Biochemist: Which surface does this antibody Fv cover on the target, a peptidase S24/S26A/S26B/S26C domain-containing protein from Bacillota?

The target is: MNYDYEGKENAITAEHLKNGEVCKVIGFGQSMSPILKSGQPVICEPVTEETDLKKNDIVLCKVKGKYYLHKISAIKNGVSYQISNNHGHVNGTISRNNIYGKVIEIL

The starting Fv is: VH: QVQLVQSGAEVKKPGASVKVSCKASGYDFQTHNMHWVRQAPGQGLEWMGWIFAYNGKANYAQKVQGRVTMTADTSTSTAYMDLRSLRSDDTAVYYCARGTLLFALDVWGQGTTVTVSS VL: DIVMTQTPLSLSVTPGQPASISCKSSQSLVDYLGNNKLYWYLQKPGQPPQLLIYEASKRASGVPDRFSGSGSGTDFTLKISRVEAEDVGIYYCMQGLRFRATFGQGTKVEIK

Structure prediction before any mutation:
Amino acid sequence: MNYDYEGKENAITAEHLKNGEVCKVIGFGQSMSPILKSGQPVICEPVTEETDLKKNDIVLCKVKGKYYLHKISAIKNGVSYQISNNHGHVNGTISRNNIYGKVIEIL
Amino acid sequence: QVQLVQSGAEVKKPGASVKVSCKASGYDFQTHNMHWVRQAPGQGLEWMGWIFAYNGKANYAQKVQGRVTMTADTSTSTAYMDLRSLRSDDTAVYYCARGTLLFALDVWGQGTTVTVSS
Amino acid sequence: DIVMTQTPLSLSVTPGQPASISCKSSQSLVDYLGNNKLYWYLQKPGQPPQLLIYEASKRASGVPDRFSGSGSGTDFTLKISRVEAEDVGIYYCMQGLRFRATFGQGTKVEIK
Repeated sequence: MNYDYEGKENAITAEHLKNGEVCKVIGFGQSMSPILKSGQPVICEPVTEETDLKKNDIVLCKVKGKYYLHKISAIKNGVSYQISNNHGHVNGTISRNNIYGKVIEIL
Repeated sequence: QVQLVQSGAEVKKPGASVKVSCKASGYDFQTHNMHWVRQAPGQGLEWMGWIFAYNGKANYAQKVQGRVTMTADTSTSTAYMDLRSLRSDDTAVYYCARGTLLFALDVWGQGTTVTVSS
Repeated sequence: DIVMTQTPLSLSVTPGQPASISCKSSQSLVDYLGNNKLYWYLQKPGQPPQLLIYEASKRASGVPDRFSGSGSGTDFTLKISRVEAEDVGIYYCMQGLRFRATFGQGTKVEIK
């Protein structure tokens, strides 16, 4: 179960994704409602250099030292990814290196 | 209450294409993945691939890679499987199935018979 | 691809007696969480398949408790403690470890 507690569990999950494993991820709060409910698990595939990342994809990523299970709201010059919740709040803009998993099922 | 209802039987010639539909009801179509599984006459089950309806992400079995396209229309809660360059050994019943935990196929459609003959 | 091998391919069972079906994978099906990504399906005559067991040992909703799954790694077993007439059909194991699934060749169960 992935909680944003000290980032430890999310860092372990990010490492499994980097190793090519499909991972279960769990986020909490109302920031992704109604697409994701608090405590609702998702399945993530690894993000690699070959992964097609598009606007509205839900990703496990790191923005300013904090892990988010949020969506890509904009892509700038094909290299920078704006991360936002489902209510218009922007968390920040990051490179692909900080995007670890792409959601492929919502449980 | 959860139902998957597939389009009707198809008869095709070699080289043609077939598009099978699967209409879902009774659950949130966007949150699950949809799998396609086929069964040739007298043969076992063969997994063909899945699609995640939220973002259109699909993954295909190696054997059909390059010949299959899976799509989903969230406005109609309908998944589609388009198989191209048909051969006689594509004759089968094609099933859609809802996945949970990615590969637990817990609800199945009734099947669509596709016959490919000269 | 991961190869799934079922034995036996055919099984005749006296009503009320137990049945056991083996499924062996060409590589371990244990994921990073320790879950075995192995699934069992039953296809009754003239019907679509139905899920019986997920993650090796967990019964799907509505599946009678006479069905049980066990095993880990590469060796898995489906057991029916008392076979009933409605259990006739073809049983398939399936792996779902990563992005792609593969089925075993199936085991036909008949009542004799």

Structural biologist: It covers several strands and nearby loops, including the stretch at the C-terminus. Every structure and effect here is a prediction, with no measurements behind it. Numbering is sequential along each chain.

Biochemist: What does heavy-chain L101K+L102Y do?

Structural biologist: It is expected to hurt. The leucines rest against target L107 and I104, respectively, and their backbones hydrogen-bond to target E105. The variant has no reliable placement, and neither substitution can be blamed alone.

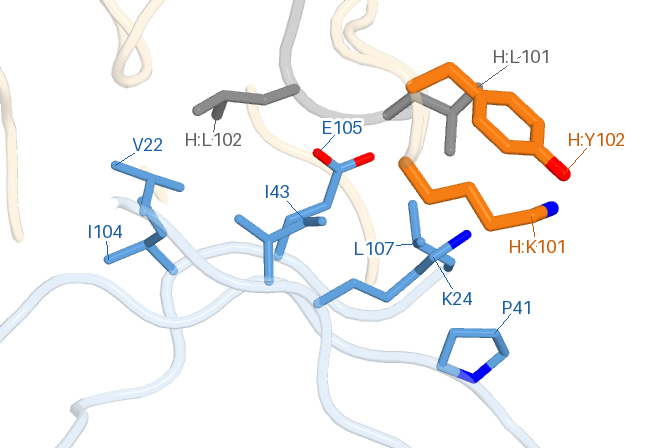
Heavy-chain L101K+L102Y is overlaid on the earlier pose near target I104, E105 and L107, with old side chains gray, new ones orange and target residues blue. These views use one predicted model apiece and draw its polar contacts as dashes; the text follows the consensus of the predictions, so the two can differ.

Biochemist: And light-chain Y32S?

Structural biologist: Predicted affinity is lower. The tyrosine lies against target H16, E21 and C23 and hydrogen-bonds to the target's K24 backbone. Serine is probably too small to span that patch, though its pose is uncertain.

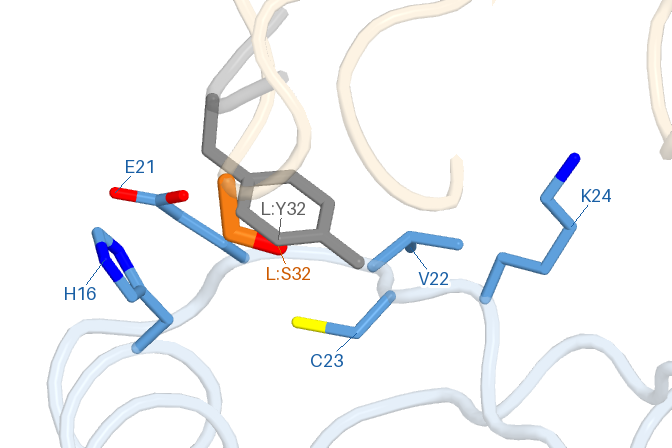
Light-chain Y32S is shown with target H16, E21, C23 and K24.

Biochemist: What about heavy-chain H32R?

Structural biologist: It is predicted to strengthen binding greatly, and becomes the current lead. This CDR-H1 histidine has no stable target contact, whereas arginine reaches target E105 and L107 and hydrogen-bonds to the target's I106 backbone. That added reach apparently outweighs a lost salt bridge between heavy-chain K57 and target E45.

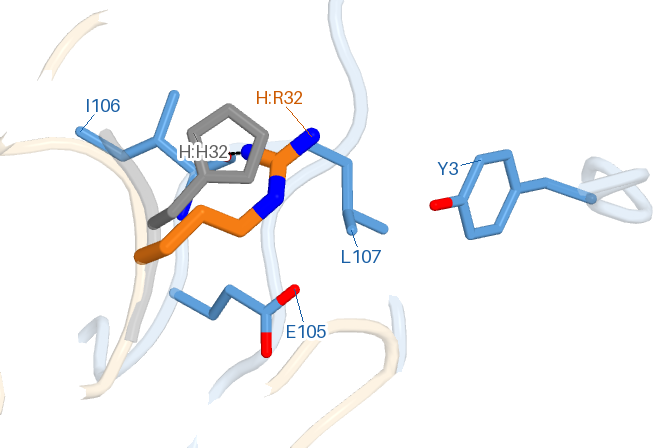
Heavy-chain H32R appears beside target E105, I106 and L107.

Biochemist: How does heavy-chain K57R + light-chain F99R compare with that?

Structural biologist: Predicted affinity is higher, so both carry forward. The lysine only grazes target K102; its replacement forms a salt bridge with target D57, despite the nearby positive charges of target K54 and K102. Light-chain position 99 trades packing against target V22 and E45 for packing and a salt bridge with E45. Charge pairing may explain the gain, but the two contributions cannot be separated.

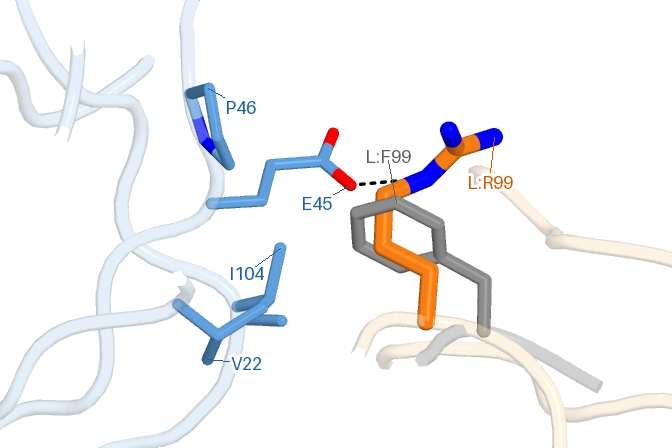
Light-chain F99R is drawn with target V22 and E45.

Biochemist: What happens with heavy-chain R32F + light-chain L33R?

Structural biologist: The pair is computed to be very unfavorable. Phenylalanine cannot supply the salt bridge that heavy-chain R32 now makes with target E105, while light-chain L33 has no persistent contact to lose. That suggests a cause, but the variant's geometry is unresolved and either substitution could contribute.

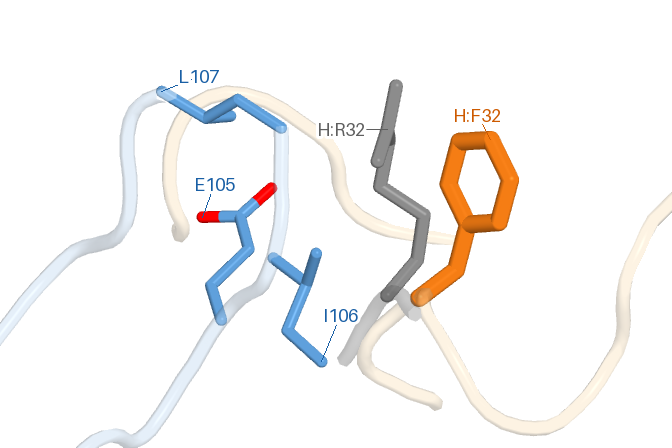
Heavy-chain R32F is shown near target E105, I106 and L107.

Biochemist: And heavy-chain Y54R+L101Y?

Structural biologist: This is predicted to weaken binding. Heavy-chain Y54 sits against target I35 and I58 and hydrogen-bonds to the target's N56 backbone; arginine merely brushes those isoleucines. Tyrosine at 101 keeps the leucine's contacts, so position 54 is the likelier cause, though it is not isolated.

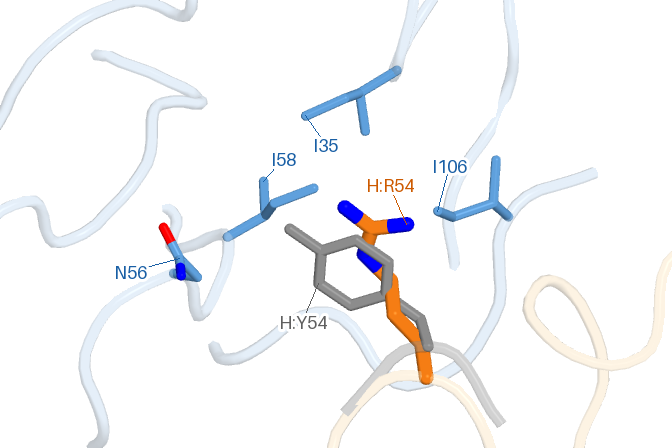
Heavy-chain Y54R appears with target I35, N56 and I58.

Biochemist: What does light-chain Y32R do?

Structural biologist: Predicted affinity is much lower. Arginine still touches target H16 and E21, even hydrogen-bonding to H16, but loses target C23 and the K24 backbone bond. Together with the serine result, this suggests the patch prefers a ring tipped with a hydroxyl.

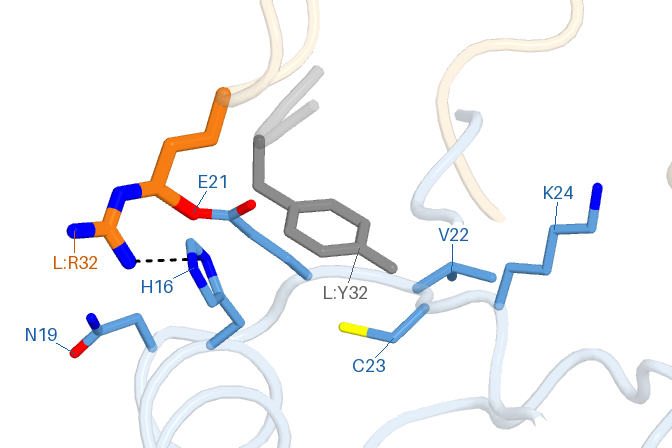
Light-chain Y32R is drawn beside target H16, E21, C23 and K24.

Biochemist: How about heavy-chain T100I?

Structural biologist: It is expected to help, and joins the current lead. Both residues only skim the target from CDR-H3, so their own contacts do not explain it. The effect may be indirect: heavy-chain N55 gains a hydrogen bond to target D57 and heavy-chain R57 a salt bridge to target E45, although heavy-chain R32 loses its bond to the target backbone.

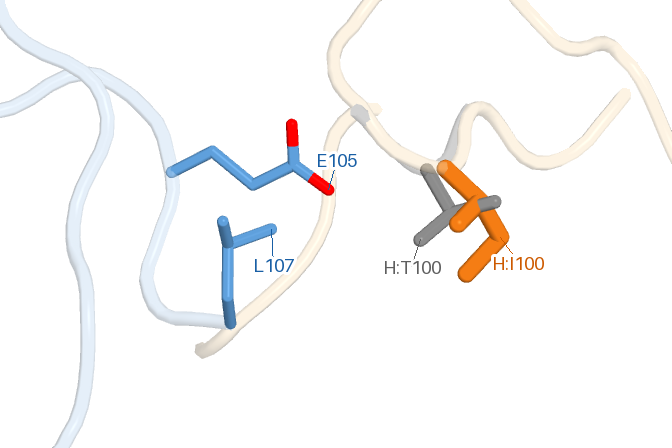
Heavy-chain T100I is shown with target E105 and L107.

Biochemist: And heavy-chain R57E?

Structural biologist: The charge reversal is computed to be unfavorable. Arginine pairs with target E45 while sitting near the like-charged target K102. Glutamate does the opposite, pairing with K102 and facing E45, so complementing the acid seems to matter more.

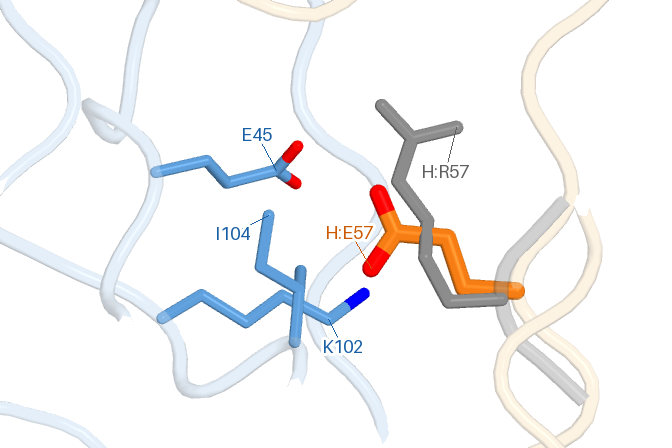
Heavy-chain R57E appears near target E45 and K102.

Biochemist: What about heavy-chain N33F?

Structural biologist: It is expected to hurt badly. Asparagine hydrogen-bonds to the target's I104 backbone. A phenyl ring cannot do that and may crowd the strand, although there is no dependable pose to check.

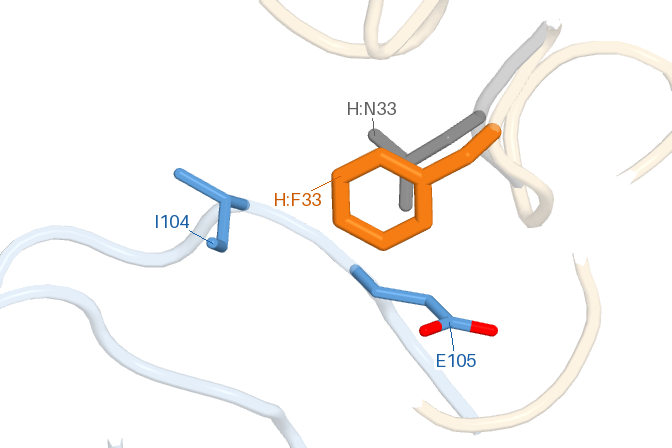
Heavy-chain N33F is overlaid on the earlier pose beside target I104 and E105.

Biochemist: How does heavy-chain F52Y+N55Q fare?

Structural biologist: It is predicted to weaken binding sharply. Phenylalanine lies along target V103 through I106, and tyrosine loses I106. Glutamine keeps the bond to target D57 and adds one to the target's K55 backbone, but heavy-chain Y54 comes off target I58. Lost packing may outweigh the extra hydrogen bonding, with either substitution potentially responsible.

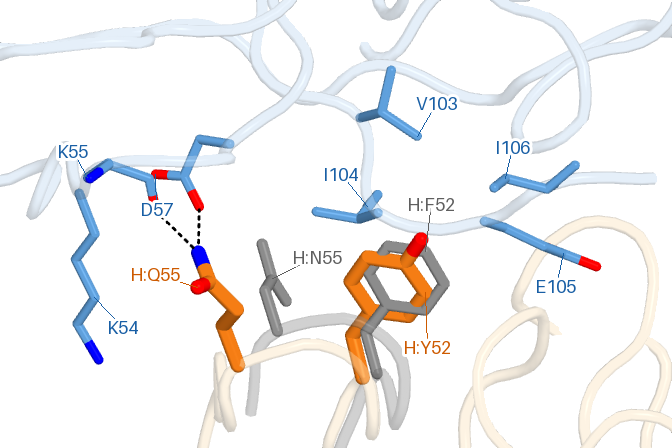
Heavy-chain F52Y+N55Q is drawn with target K55, D57 and V103 through I106.

Biochemist: And heavy-chain I100V?

Structural biologist: Predicted affinity is about the same, so the current lead keeps isoleucine. Both branched, nonpolar side chains just graze target E105. Heavy-chain R32 regains its bond to the target's I106 backbone without evident benefit.

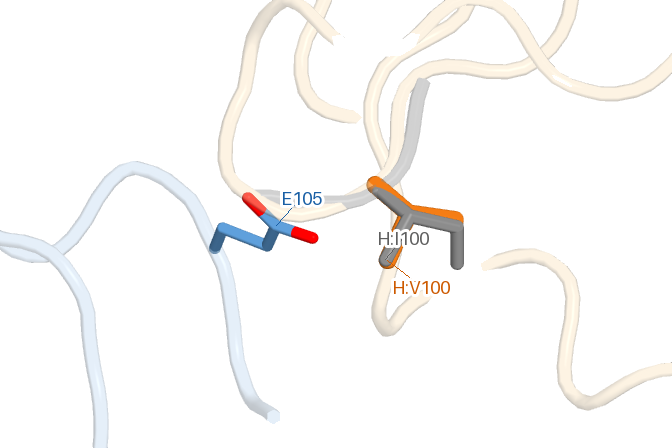
Heavy-chain I100V is shown beside target E105.

Biochemist: What does heavy-chain L101I do?

Structural biologist: It is computed to be roughly neutral, and leucine stays. Isoleucine preserves both the backbone hydrogen bond to target E105 and the packing against target L107, which probably explains the tolerance.

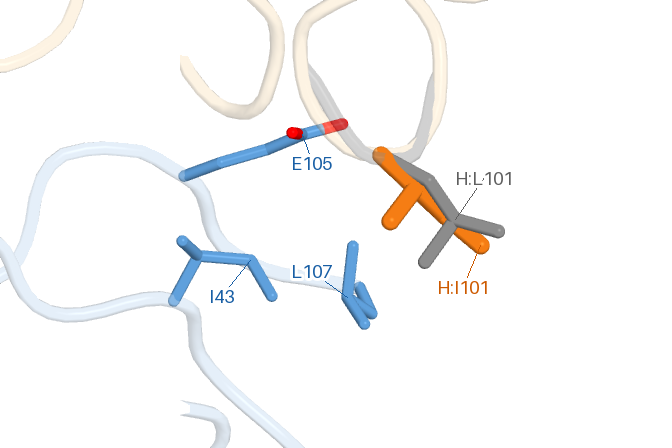
Heavy-chain L101I appears with target I43, E105 and L107.

Biochemist: How about heavy-chain Y54A?

Structural biologist: Predicted affinity is lower. Alanine gives up target I58 and the bond to the target's N56 backbone, and neighboring heavy-chain N55 loses target D57. The tyrosine seems to provide contacts while also steadying this part of CDR-H2.

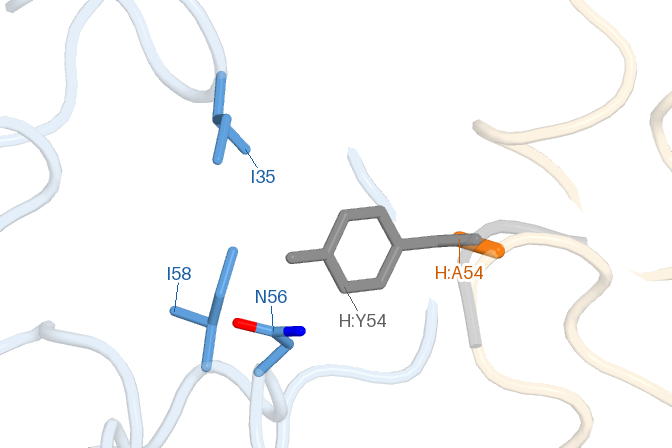
Heavy-chain Y54A is drawn near target I35, N56 and I58.

Biochemist: What happens with heavy-chain F52W + light-chain Y32V?

Structural biologist: This is computed to be strongly unfavorable. Tryptophan may be too bulky where phenylalanine meets target V103 through I106, and valine lacks the hydroxyl to bond with the target's K24 backbone. The variant cannot be placed reliably, so both explanations are tentative.

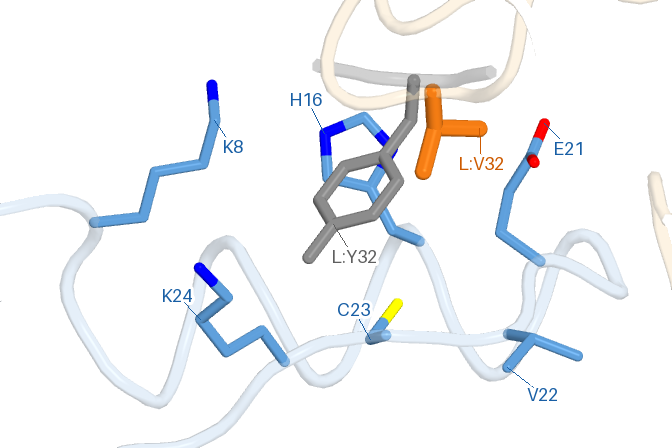
Light-chain Y32V is overlaid on the earlier pose near target H16, E21, C23 and K24.

Biochemist: And heavy-chain R32P+L102Y?

Structural biologist: Predicted affinity is far lower. Proline loses the arginine's salt bridge to target E105 and its packing against target L107. Tyrosine retains the leucine's contacts and adds target V22, while CDR-H2 loses polar links to target E45, N56 and D57. Losing arginine is a plausible cause, but L102Y is never examined alone.

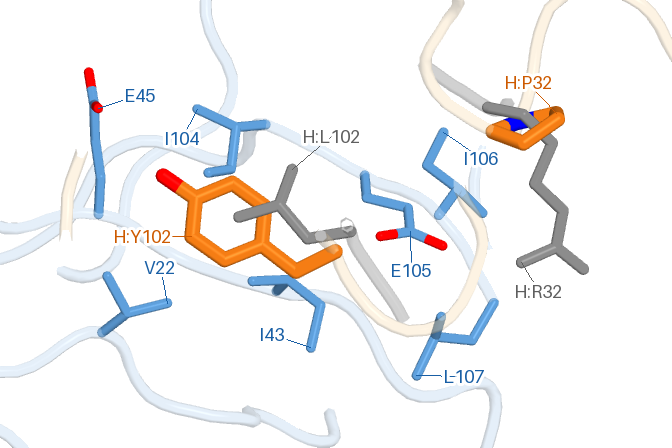
Heavy-chain R32P+L102Y is shown with target V22 and I104 through L107.

Biochemist: What about heavy-chain T31V + light-chain R99H?

Structural biologist: The pair is expected to hurt. Valine keeps threonine's packing and backbone hydrogen bond with target I106, whereas histidine scarcely reaches target E45 and loses the salt bridge. That loss seems the likelier cause, although heavy-chain R32 also loses packing against target E105.

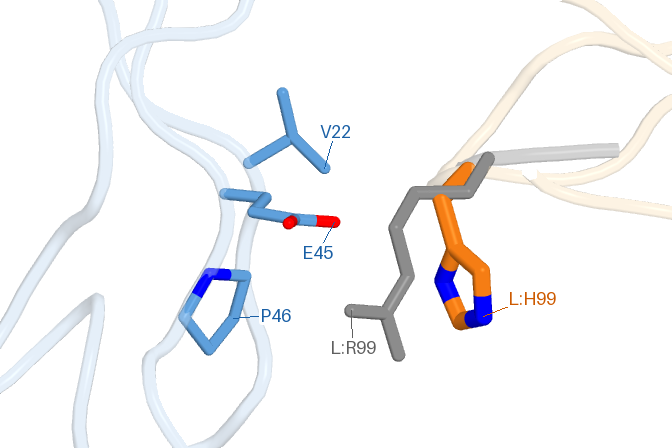
Light-chain R99H appears beside target V22, E45 and P46.

Biochemist: Which design comes out best overall?

Structural biologist: The one with heavy-chain H32R+K57R+T100I and light-chain F99R. Its predicted affinity is far higher than the starting design's, and its interface is modelled with confidence.

Its sequence is: VH: QVQLVQSGAEVKKPGASVKVSCKASGYDFQTRNMHWVRQAPGQGLEWMGWIFAYNGRANYAQKVQGRVTMTADTSTSTAYMDLRSLRSDDTAVYYCARGILLFALDVWGQGTTVTVSS VL: DIVMTQTPLSLSVTPGQPASISCKSSQSLVDYLGNNKLYWYLQKPGQPPQLLIYEASKRASGVPDRFSGSGSGTDFTLKISRVEAEDVGIYYCMQGLRRRATFGQGTKVEIK

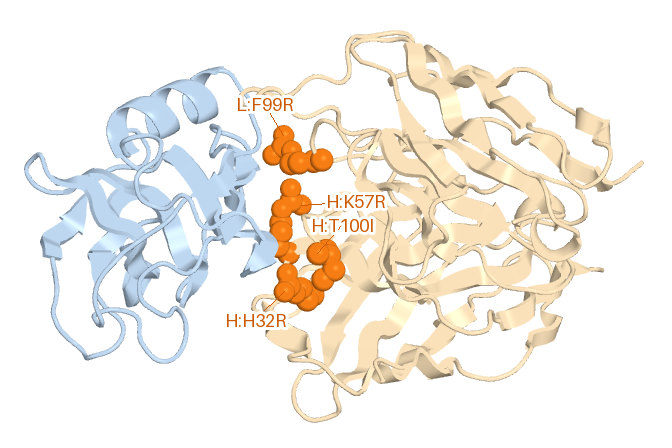
The whole final complex shows the target in pale blue and the binder in pale orange, with side chains that differ from the start as orange spheres.

Biochemist: So what does this target want from a binder?

Structural biologist: The predictions favor a close fit along target V103 through L107. On the heavy chain, that means nonpolar packing from W50, F52, L102 and leucine or isoleucine at 101, hydrogen bonds to the target backbone from T31 and N33, and arginine at 32 to reach target E105. Isoleucine or valine suits heavy-chain position 100.

Around that core, they favor tyrosines at heavy-chain 54 and light-chain 32, each combining packing with a bond to the target backbone, and arginines at heavy-chain 57 and light-chain 99 facing target E45. They disfavor shrinking or charging those tyrosines, an acid at heavy-chain 57, a bulky ring at heavy-chain 33, and enlarging heavy-chain 52 and 55 together.